# Substitutions in a minibinder against a PadR family transcriptional regulator

The target was a PadR family transcriptional regulator from Alphaproteobacteria.

Target sequence: MGRFFDHGDLRLVVLKLIADKPSYGYELIKAIETAAGGAYTPSPGVVYPTLTLLEELGYVVASEAGGGKKLYTITAEGEAFLVSNEQPVRSLFERMAEAASTSAAFSPQILRARENLKTALRLKLHGGQLTAEQIAGIAKALDDAAATIETL

Starting binder: SEERKELIRRIRIAFILSFLDFMEELYDIFEEYIEELSKYISSEEIEELKEEYDEIFNELYEIMEEVLDELKELEKQ

Folding the sequences together gives this model.
């Protein structure tokens, strides 16, 4: 099984979540897990050192919030860093959203059927250029499936 | 004094970056090991092993914080 994120990607995800809303570390872990639909839960042993790094770089500030918890707020430097990395950040969140749509809402039966459909499309498209009739047939099959799903 | 403080700050950042690389590699090894073991042991046993690894990761994080605290004490000198 491959790594969900490359090394260092978690910094970008964490920083973006803090930019959206001042956050505690445990909220960031939960937000990532939820955003990935349970397909990925980051380790606290990586998230908290990541927050320490972001603070040392000046991208976030921590404030005491009682009970030993720290609230993290983004700085102007952190915002500038996100702007410089806008495309990688967008790609990472798209990956989490794709994982969520695959795993969180679906039973094993649905996941298997989705993989069967993906394989059928890949093999058909790999076999060369499709005719107009084949394109129309594929589109109708997909539209019909969507219409059926919407009535359930 | 300002130069010394900046050097110590750079050392702290370098240490945290190295620590993160180490932890991420350990996590990759752990996931590969768990995946292979899942072919031979129960899901309950896998869950127990994950809990033990979480404890190890927490202990490693505590060690990182101790080193950073020591470096911060050096900065005050």
């Amino acid at each position: 099984m491959g790594r969900f994120f490359d090394h260092g990607d978690l910094r970008l995800v964490v920083l973006k979540l803090i930019a959206d809303k001042p956050s505690y570390g445990y909220e960031l872990i939960k937000a990532i897990e939820t955003a990935a639909g349970g397909a990925y839960t980051p380790s606290p042993g990586v998230v908290y050192p990541t927050l320490t790094l972001l603070e040392e770089l000046g991208y976030v500030v921590a404030s005491e919030a009682g009970g030993g918890k720290k609230l993290y707020t983004i700085t102007a430097e952190g915002e500038a860093f996100l702007v410089s990395n806008e495309q990688p950040v967008r790609s990472l969140f798209e990956r989490m959203a794709e994982a969520a749509s695959t795993s969180a809402a679906f039973s094993p039966q649905i996941l298997r059927a989705r993989e069967n459909l993906k394989t059928a499309l890949r093999l058909k498209l790999h076999g060369g250029q499709l005719t107009a009739e084949q394109i129309a047939g594929i589109a109708k099959a997909l539209d019909d499936a969507a219409a059926t799903i919407e009535t359930l | 004094s300002e130069e010394r403080k900046e050097l110590i700050r750079r050392i702290r950042i370098a240490f945290i970056l190295s620590f993160l690389d180490f932890m991420e590699e350990l996590y990759d090894i752990f996931e590969e090991y768990i995946e292979e073991l899942s072919k031979y042991i129960s899901s309950e046993e896998i869950e127990e092993l994950k809990e033990e690894y979480d404890e190890i990761f927490n202990e490693l994080y505590e060690i990182m914080e101790e080193v950073l605290d020591e470096l911060k004490e050096l900065e005050k000198q």

All structures and outcomes described here were computed, and none was measured at the bench.

## 1. L17W

L17W was predicted to diminish binding relative to the starting binder, which served as the first template. On the binder's first helix, L17 had rested against target L53. Tryptophan kept that contact and reached target R11, while binder Y61 gained a hydrogen bond to target T52. These added contacts did not explain the setback, and leucine stayed.

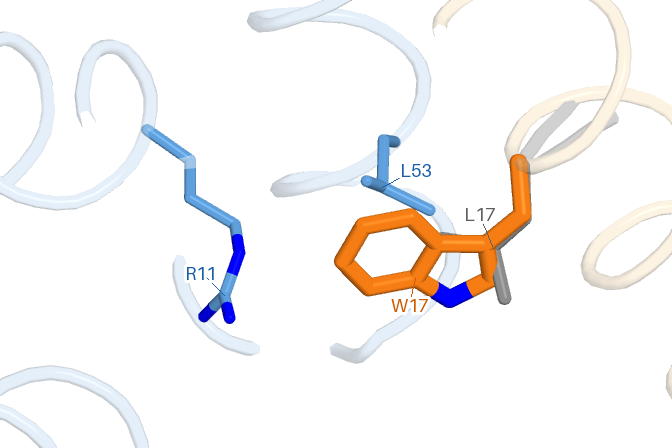
L17W beside target R11 and L53, with the old side chain in gray, the new one in orange and target residues in blue. In every panel, a dashed line is a polar contact in that particular model; the description keeps to bonds found in a majority of the models.

## 2. I16D + D28A

By the model, I16D + D28A was far less likely to bind, and it had no reliable placement on the target. Both positions lay on the first helix. I16 had nestled against target T52, L53 and E56, while D28 had formed a salt bridge with target R3 and a hydrogen bond with H7. Putting a carboxylate near a leucine and another acid could have been costly, as could deleting the salt bridge.

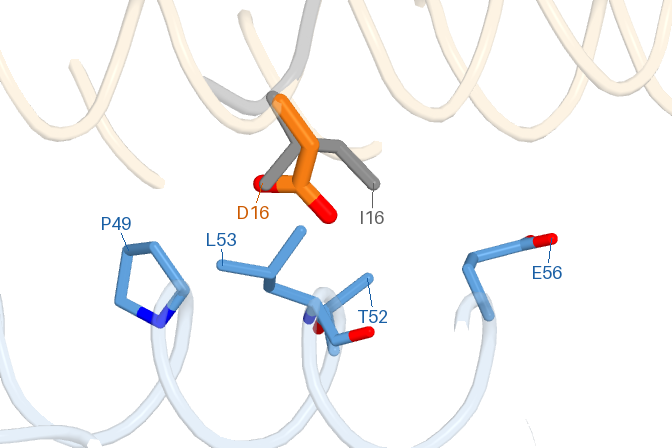
I16D laid onto the template's pose, near target P49, T52, L53 and E56.

## 3. Y27W + M64E

Y27W + M64E was predicted to diminish binding sharply. In the template, Y27 on the first helix lay against target S43, and M64 on the second covered target P49 and T52. The mutant's position was too uncertain to assign contacts. A charge would plausibly sit poorly against the proline ring, though the bulkier tryptophan may also have contributed.

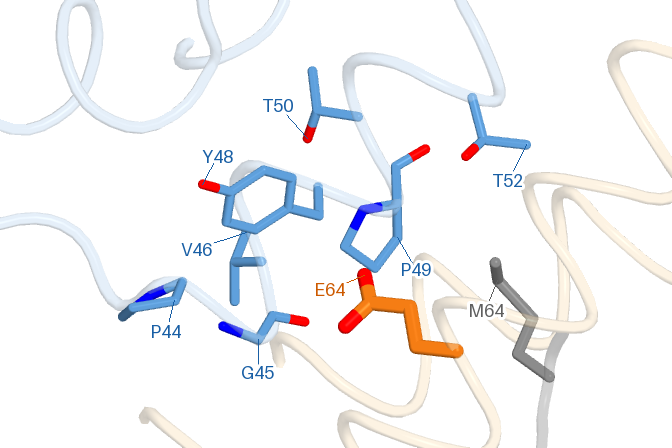
M64E superimposed on the template's pose, with target residues including Y48, P49 and T52.

## 4. R12I + F19L

The model made R12I + F19L much less likely to bind and found no dependable docking arrangement. Along the first helix, R12 had paired with the negative charge of target E56, and F19 had leaned on target P49. Isoleucine could not form that salt bridge, and leucine lacked the flat aromatic face that suits proline. Either loss might have mattered.

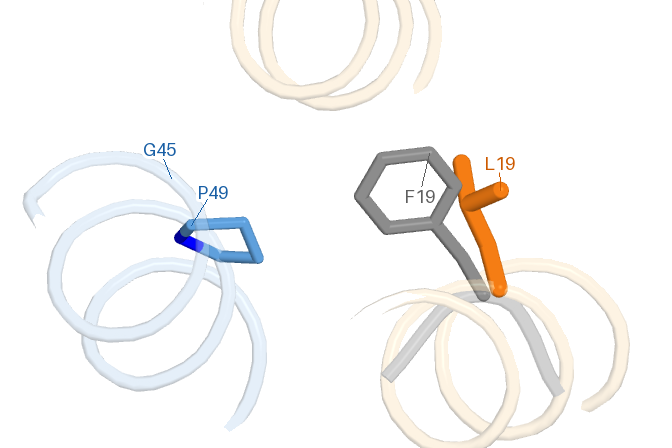
F19L placed in the template's pose, next to target G45 and P49.

## 5. E24M + Y27Q

E24M + Y27Q was predicted to boost binding and became the new template. Binder E24 had touched only target H7, whereas methionine spread across R3, D6, H7 and V46. Glutamine preserved the contact with target S43. Nearby, binder L20 picked up target H7 and V46, and binder D21 hydrogen-bonded to H7, although binder I13 lost touch with target E56. A flexible, uncharged side chain seemed to fit position 24 well, but its share of the gain was not isolated.

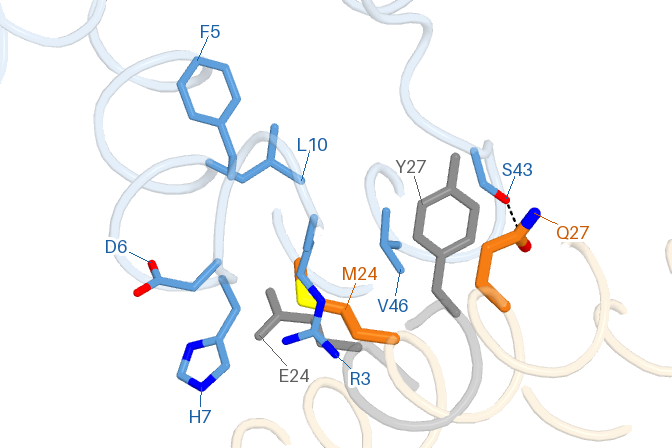
E24M + Y27Q among target residues including R3, D6, H7, S43 and V46.

## 6. R9E + Y61V

R9E + Y61V left predicted binding about the same, so the template was retained. Binder R9 had only grazed target E56 and L57, and glutamate still grazed E56. On the second helix, Y61 had lain against target Y48 and P49 and hydrogen-bonded to T52, while valine touched G45 and P49. Continued nonpolar cover of the proline may have been enough, or the substitutions may have offset each other.

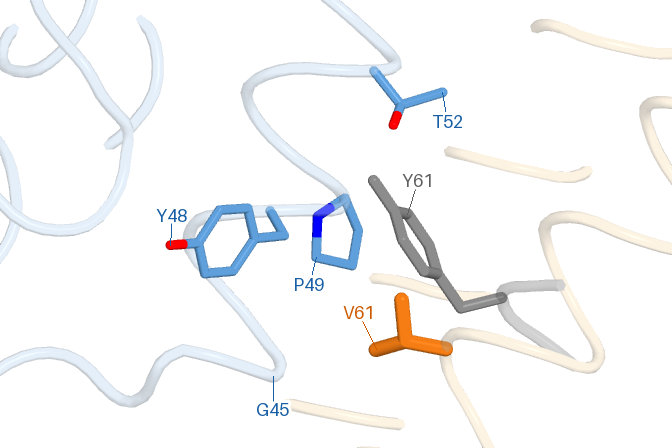
Y61V with target G45, Y48, P49 and T52.

## 7. M24D + Q27Y

With M24D + Q27Y, the design was less likely to bind, by the model. Aspartate made a salt bridge with target R3 and a hydrogen bond to the H7 backbone, but gave up methionine's contacts with D6 and V46. The restored tyrosine met target R3 instead of S43. Binder I16, L20 and F57 also lost contacts, with target E56, V46 and G45 respectively. The new polar bonds apparently did not compensate for the lost packing.

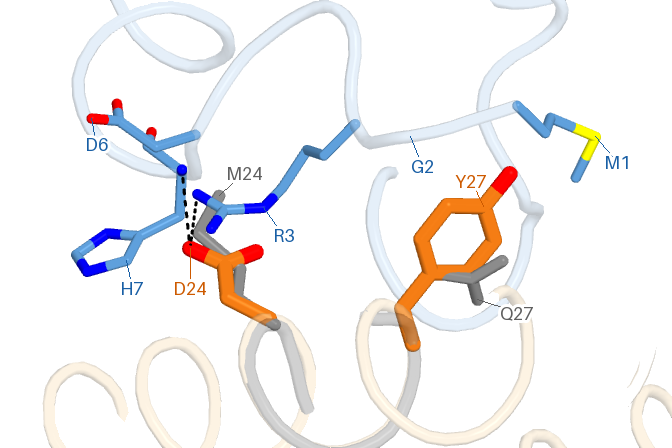
M24D + Q27Y near target R3, D6 and H7, with the old binder laid onto the new pose.

## 8. M64D

M64D alone was predicted to diminish binding greatly. Methionine had covered target P49 and T52, but the short, charged aspartate held no lasting contact with the target. Farther along the second helix, binder K72 lost a salt bridge to target E56. This single substitution suggested that position 64 needed methionine's reach and nonpolar surface, consistent with the glutamate in mutant 3.

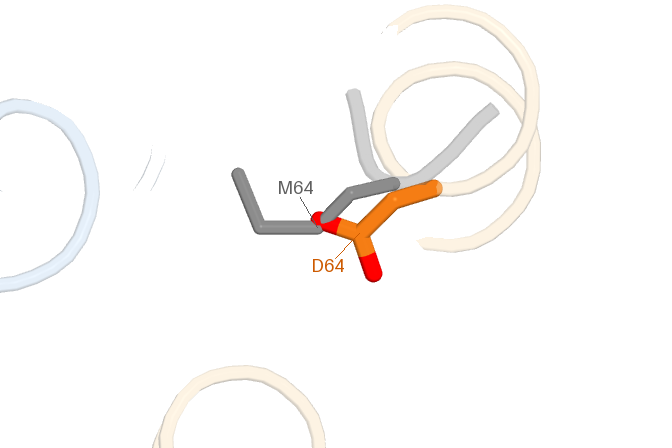
M64D with the old binder laid onto the new pose, where no target residue is close enough to be drawn.

## 9. M64W + E65L

M64W + E65L came out far less likely to bind in the model. Tryptophan touched target T52 but missed P49, and leucine could not replace binder E65's hydrogen bond to T52. Binder I13 regained contact with target E56, while binder K72 lost its salt bridge there. A rigid ring may have been a poor stand-in for flexible methionine, although the missing hydrogen bond was another possible cause.

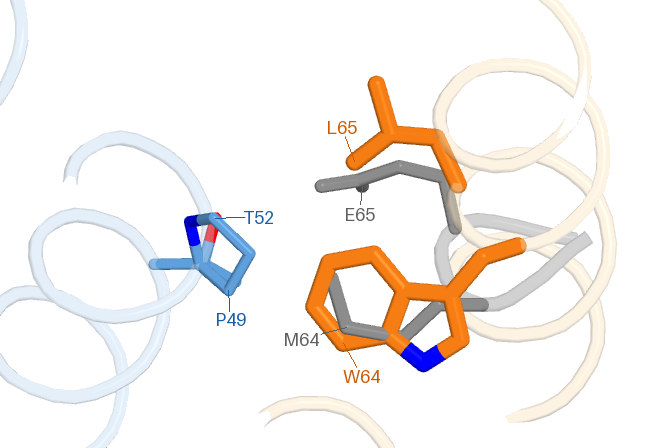
M64W + E65L alongside target P49 and T52.

## 10. M24K + D28E

A steep drop in binding was predicted for M24K + D28E. Of methionine's target partners, lysine kept only R3, a residue of like charge. Glutamate at binder position 28 merely brushed R3, where the shorter aspartate had made a salt bridge. Binder Y61 also lost its hydrogen bond to target T52. Both substitutions appeared to loosen the hold on the target's N-terminal segment.

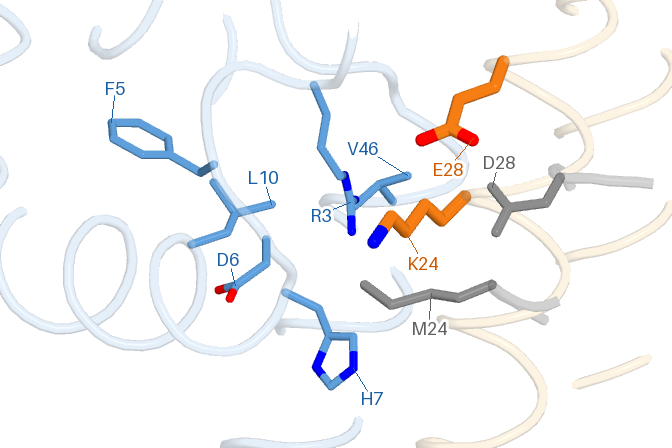
M24K + D28E with target residues including R3, D6, H7 and V46.

## 11. L20M + M24E

L20M + M24E was also predicted to diminish binding substantially. Binder L20 had sat among target H7, V46, P49 and T50, and methionine there traded V46 for L53. Glutamate at position 24 formed a salt bridge with target R3 and a hydrogen bond with H7, but left D6 and V46. Binder M23 came away from target G45. As in mutant 7, added polar bonds seemed a poor exchange for packing around V46.

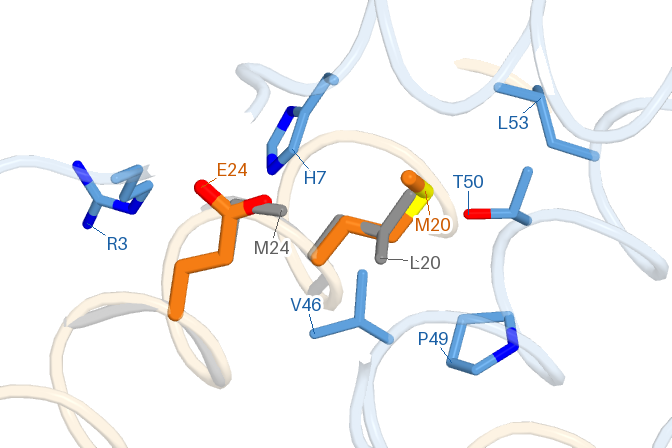
L20M + M24E near target R3, H7, V46, P49, T50 and L53, with the old binder laid onto the new pose.

## 12. L20F + D21E

By the model, L20F + D21E was much less likely to bind, with no trustworthy complex to inspect. Phenylalanine may have been too large for leucine's place between target H7, V46, P49 and T50. Lengthening binder D21 could also have disrupted its hydrogen bond to target H7. Neither explanation could be singled out.

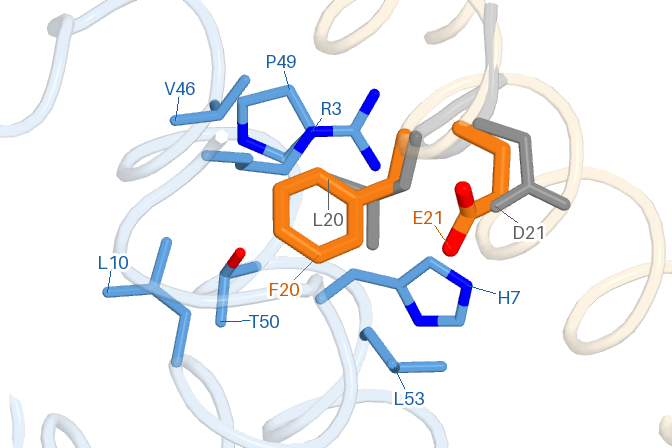
L20F + D21E laid onto the template's pose, among target residues including H7, V46, P49 and T50.

## 13. R9N + M23W

For R9N + M23W, the prediction was heavily diminished binding. Asparagine lost arginine's faint contacts with target E56 and L57, and tryptophan lay against target G45 as methionine had. Binder I13 gained target E56, but binder L20 lost target V46 and binder K72 lost its salt bridge. A large ring pressed against glycine's backbone might have nudged the helices out of place, though R9N could have contributed.

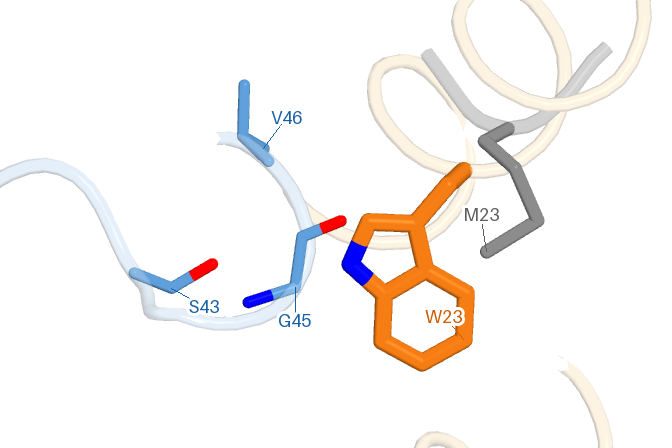
M23W facing target S43, G45 and V46.

## 14. R9I

R9I made the design less likely to bind, according to the model. Binder R9 had been at the fringe of the interface, near target E56 and L57, and isoleucine made no persistent contact. So small a change in contacts hardly explained the outcome. Since glutamate had been tolerated in mutant 6, a long polar side chain may have mattered more here than positive charge.

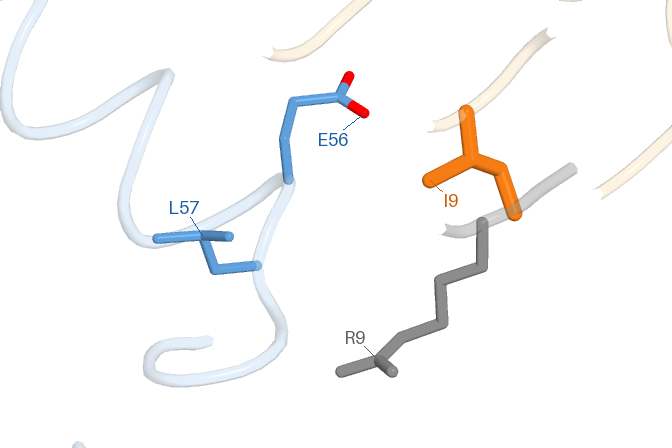
R9I near target E56 and L57.

## 15. L17E + F57G

L17E + F57G was predicted to boost binding and took over as the template. Glutamate kept leucine's contact with target L53, added H7 and formed a salt bridge with R11, a pairing unavailable to the tryptophan in mutant 1. On the second helix, glycine largely gave up phenylalanine's contact with target G45, while binder D54 settled against target P44. The charge pair was an attractive explanation, but removing the ring may also have allowed a closer approach.

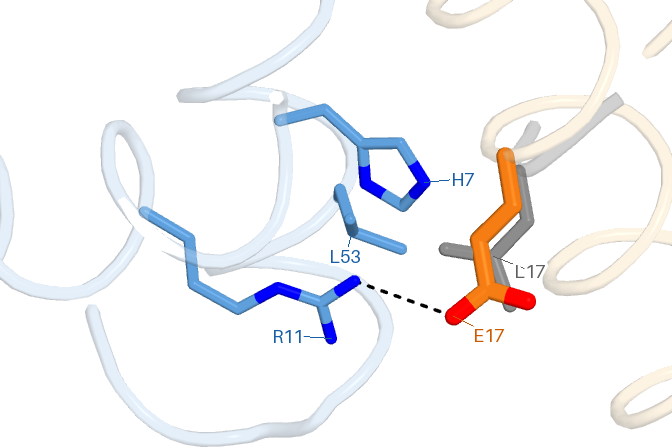
L17E with target H7, R11 and L53.

## 16. E31Y + Y61L

The model predicted diminished binding for E31Y + Y61L. Binder E31 had made no stable target contact, and tyrosine only skimmed T41. Leucine at position 61 touched target G45 and P49 but lost Y48 and the hydrogen bond to T52. Binder Q27 gained a hydrogen bond to the backbone of target S43, while binder D54 and E65 lost their links to target P44 and T52. Because valine had been tolerated in mutant 6, losing Y61 was not necessarily the cause.

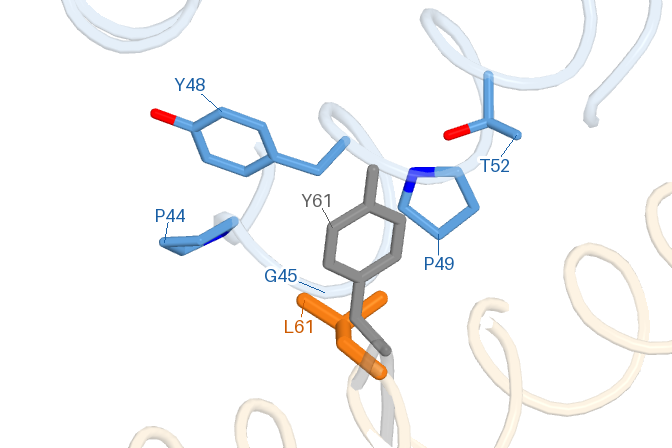
Y61L beside target P44, G45, Y48, P49 and T52.

## 17. N58I

N58I was more likely to bind, by the model, and was carried forward. On the second helix, asparagine had scarcely reached target P44, whereas isoleucine packed against it. With nothing else substituted, the gain belonged to this position, probably because a branched hydrocarbon suited the proline ring better than a polar amide did.

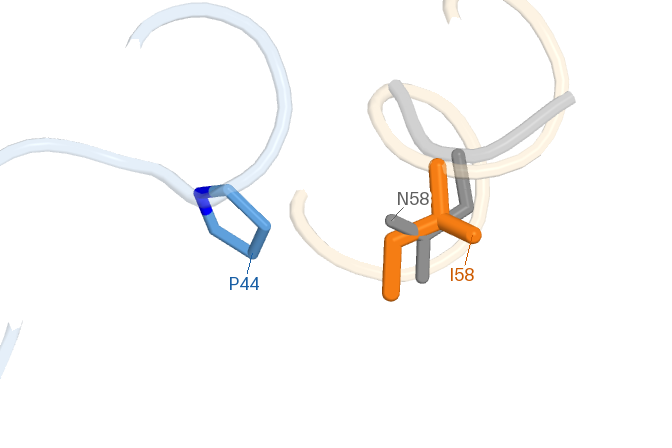
N58I next to target P44.

## What this target wanted from a binder

Mutant 17 was the best design overall. It carried L17E + E24M + Y27Q + F57G + N58I and was predicted to be far more likely to bind than the starting binder, with a confidently modelled interface.

Final binder: SEERKELIRRIRIAFIESFLDFMMELQDIFEEYIEELSKYISSEEIEELKEEYDEIGIELYEIMEEVLDELKELEKQ

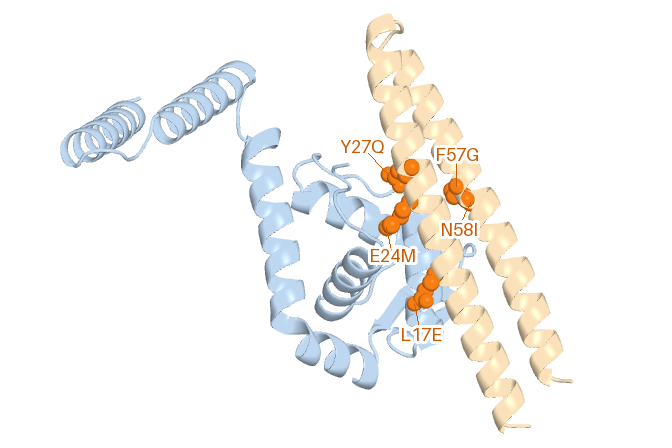
The final complex, with the target in pale blue, the binder in pale orange and side chains that differ from the start as orange spheres.

The predictions favored well-fitted nonpolar side chains along the target's P44 to L53 stretch. Binder I58 covered target P44, binder F19, L20, Y61 and M64 surrounded target P49, and binder I16 lay against target T52 and L53. Single substitutions supported isoleucine at 58 and methionine at 64 most directly. At binder position 24, methionine was favored, ending up against target R3, D6, H7 and L10.

Around this core, the favored design matched the target's charges: binder E17 with target R11, binder D28 with target R3, and binder R12 and K72 with target E56. Hydrogen bonds ran from binder D21 to target H7, from binder Q27 to target S43, and from binder Y61 and E65 to target T52. Binder R9 reached the backbone of target E56.

The predictions argued against acids at binder positions 16 and 64, either charge at 24, isoleucine at 9, and larger aromatic rings at 17, 20, 23, 27 and 64. Most of those warnings came from paired substitutions and were therefore tentative. Overall, the model favored retaining the close nonpolar fit and placing charges where they could meet a partner without displacing it.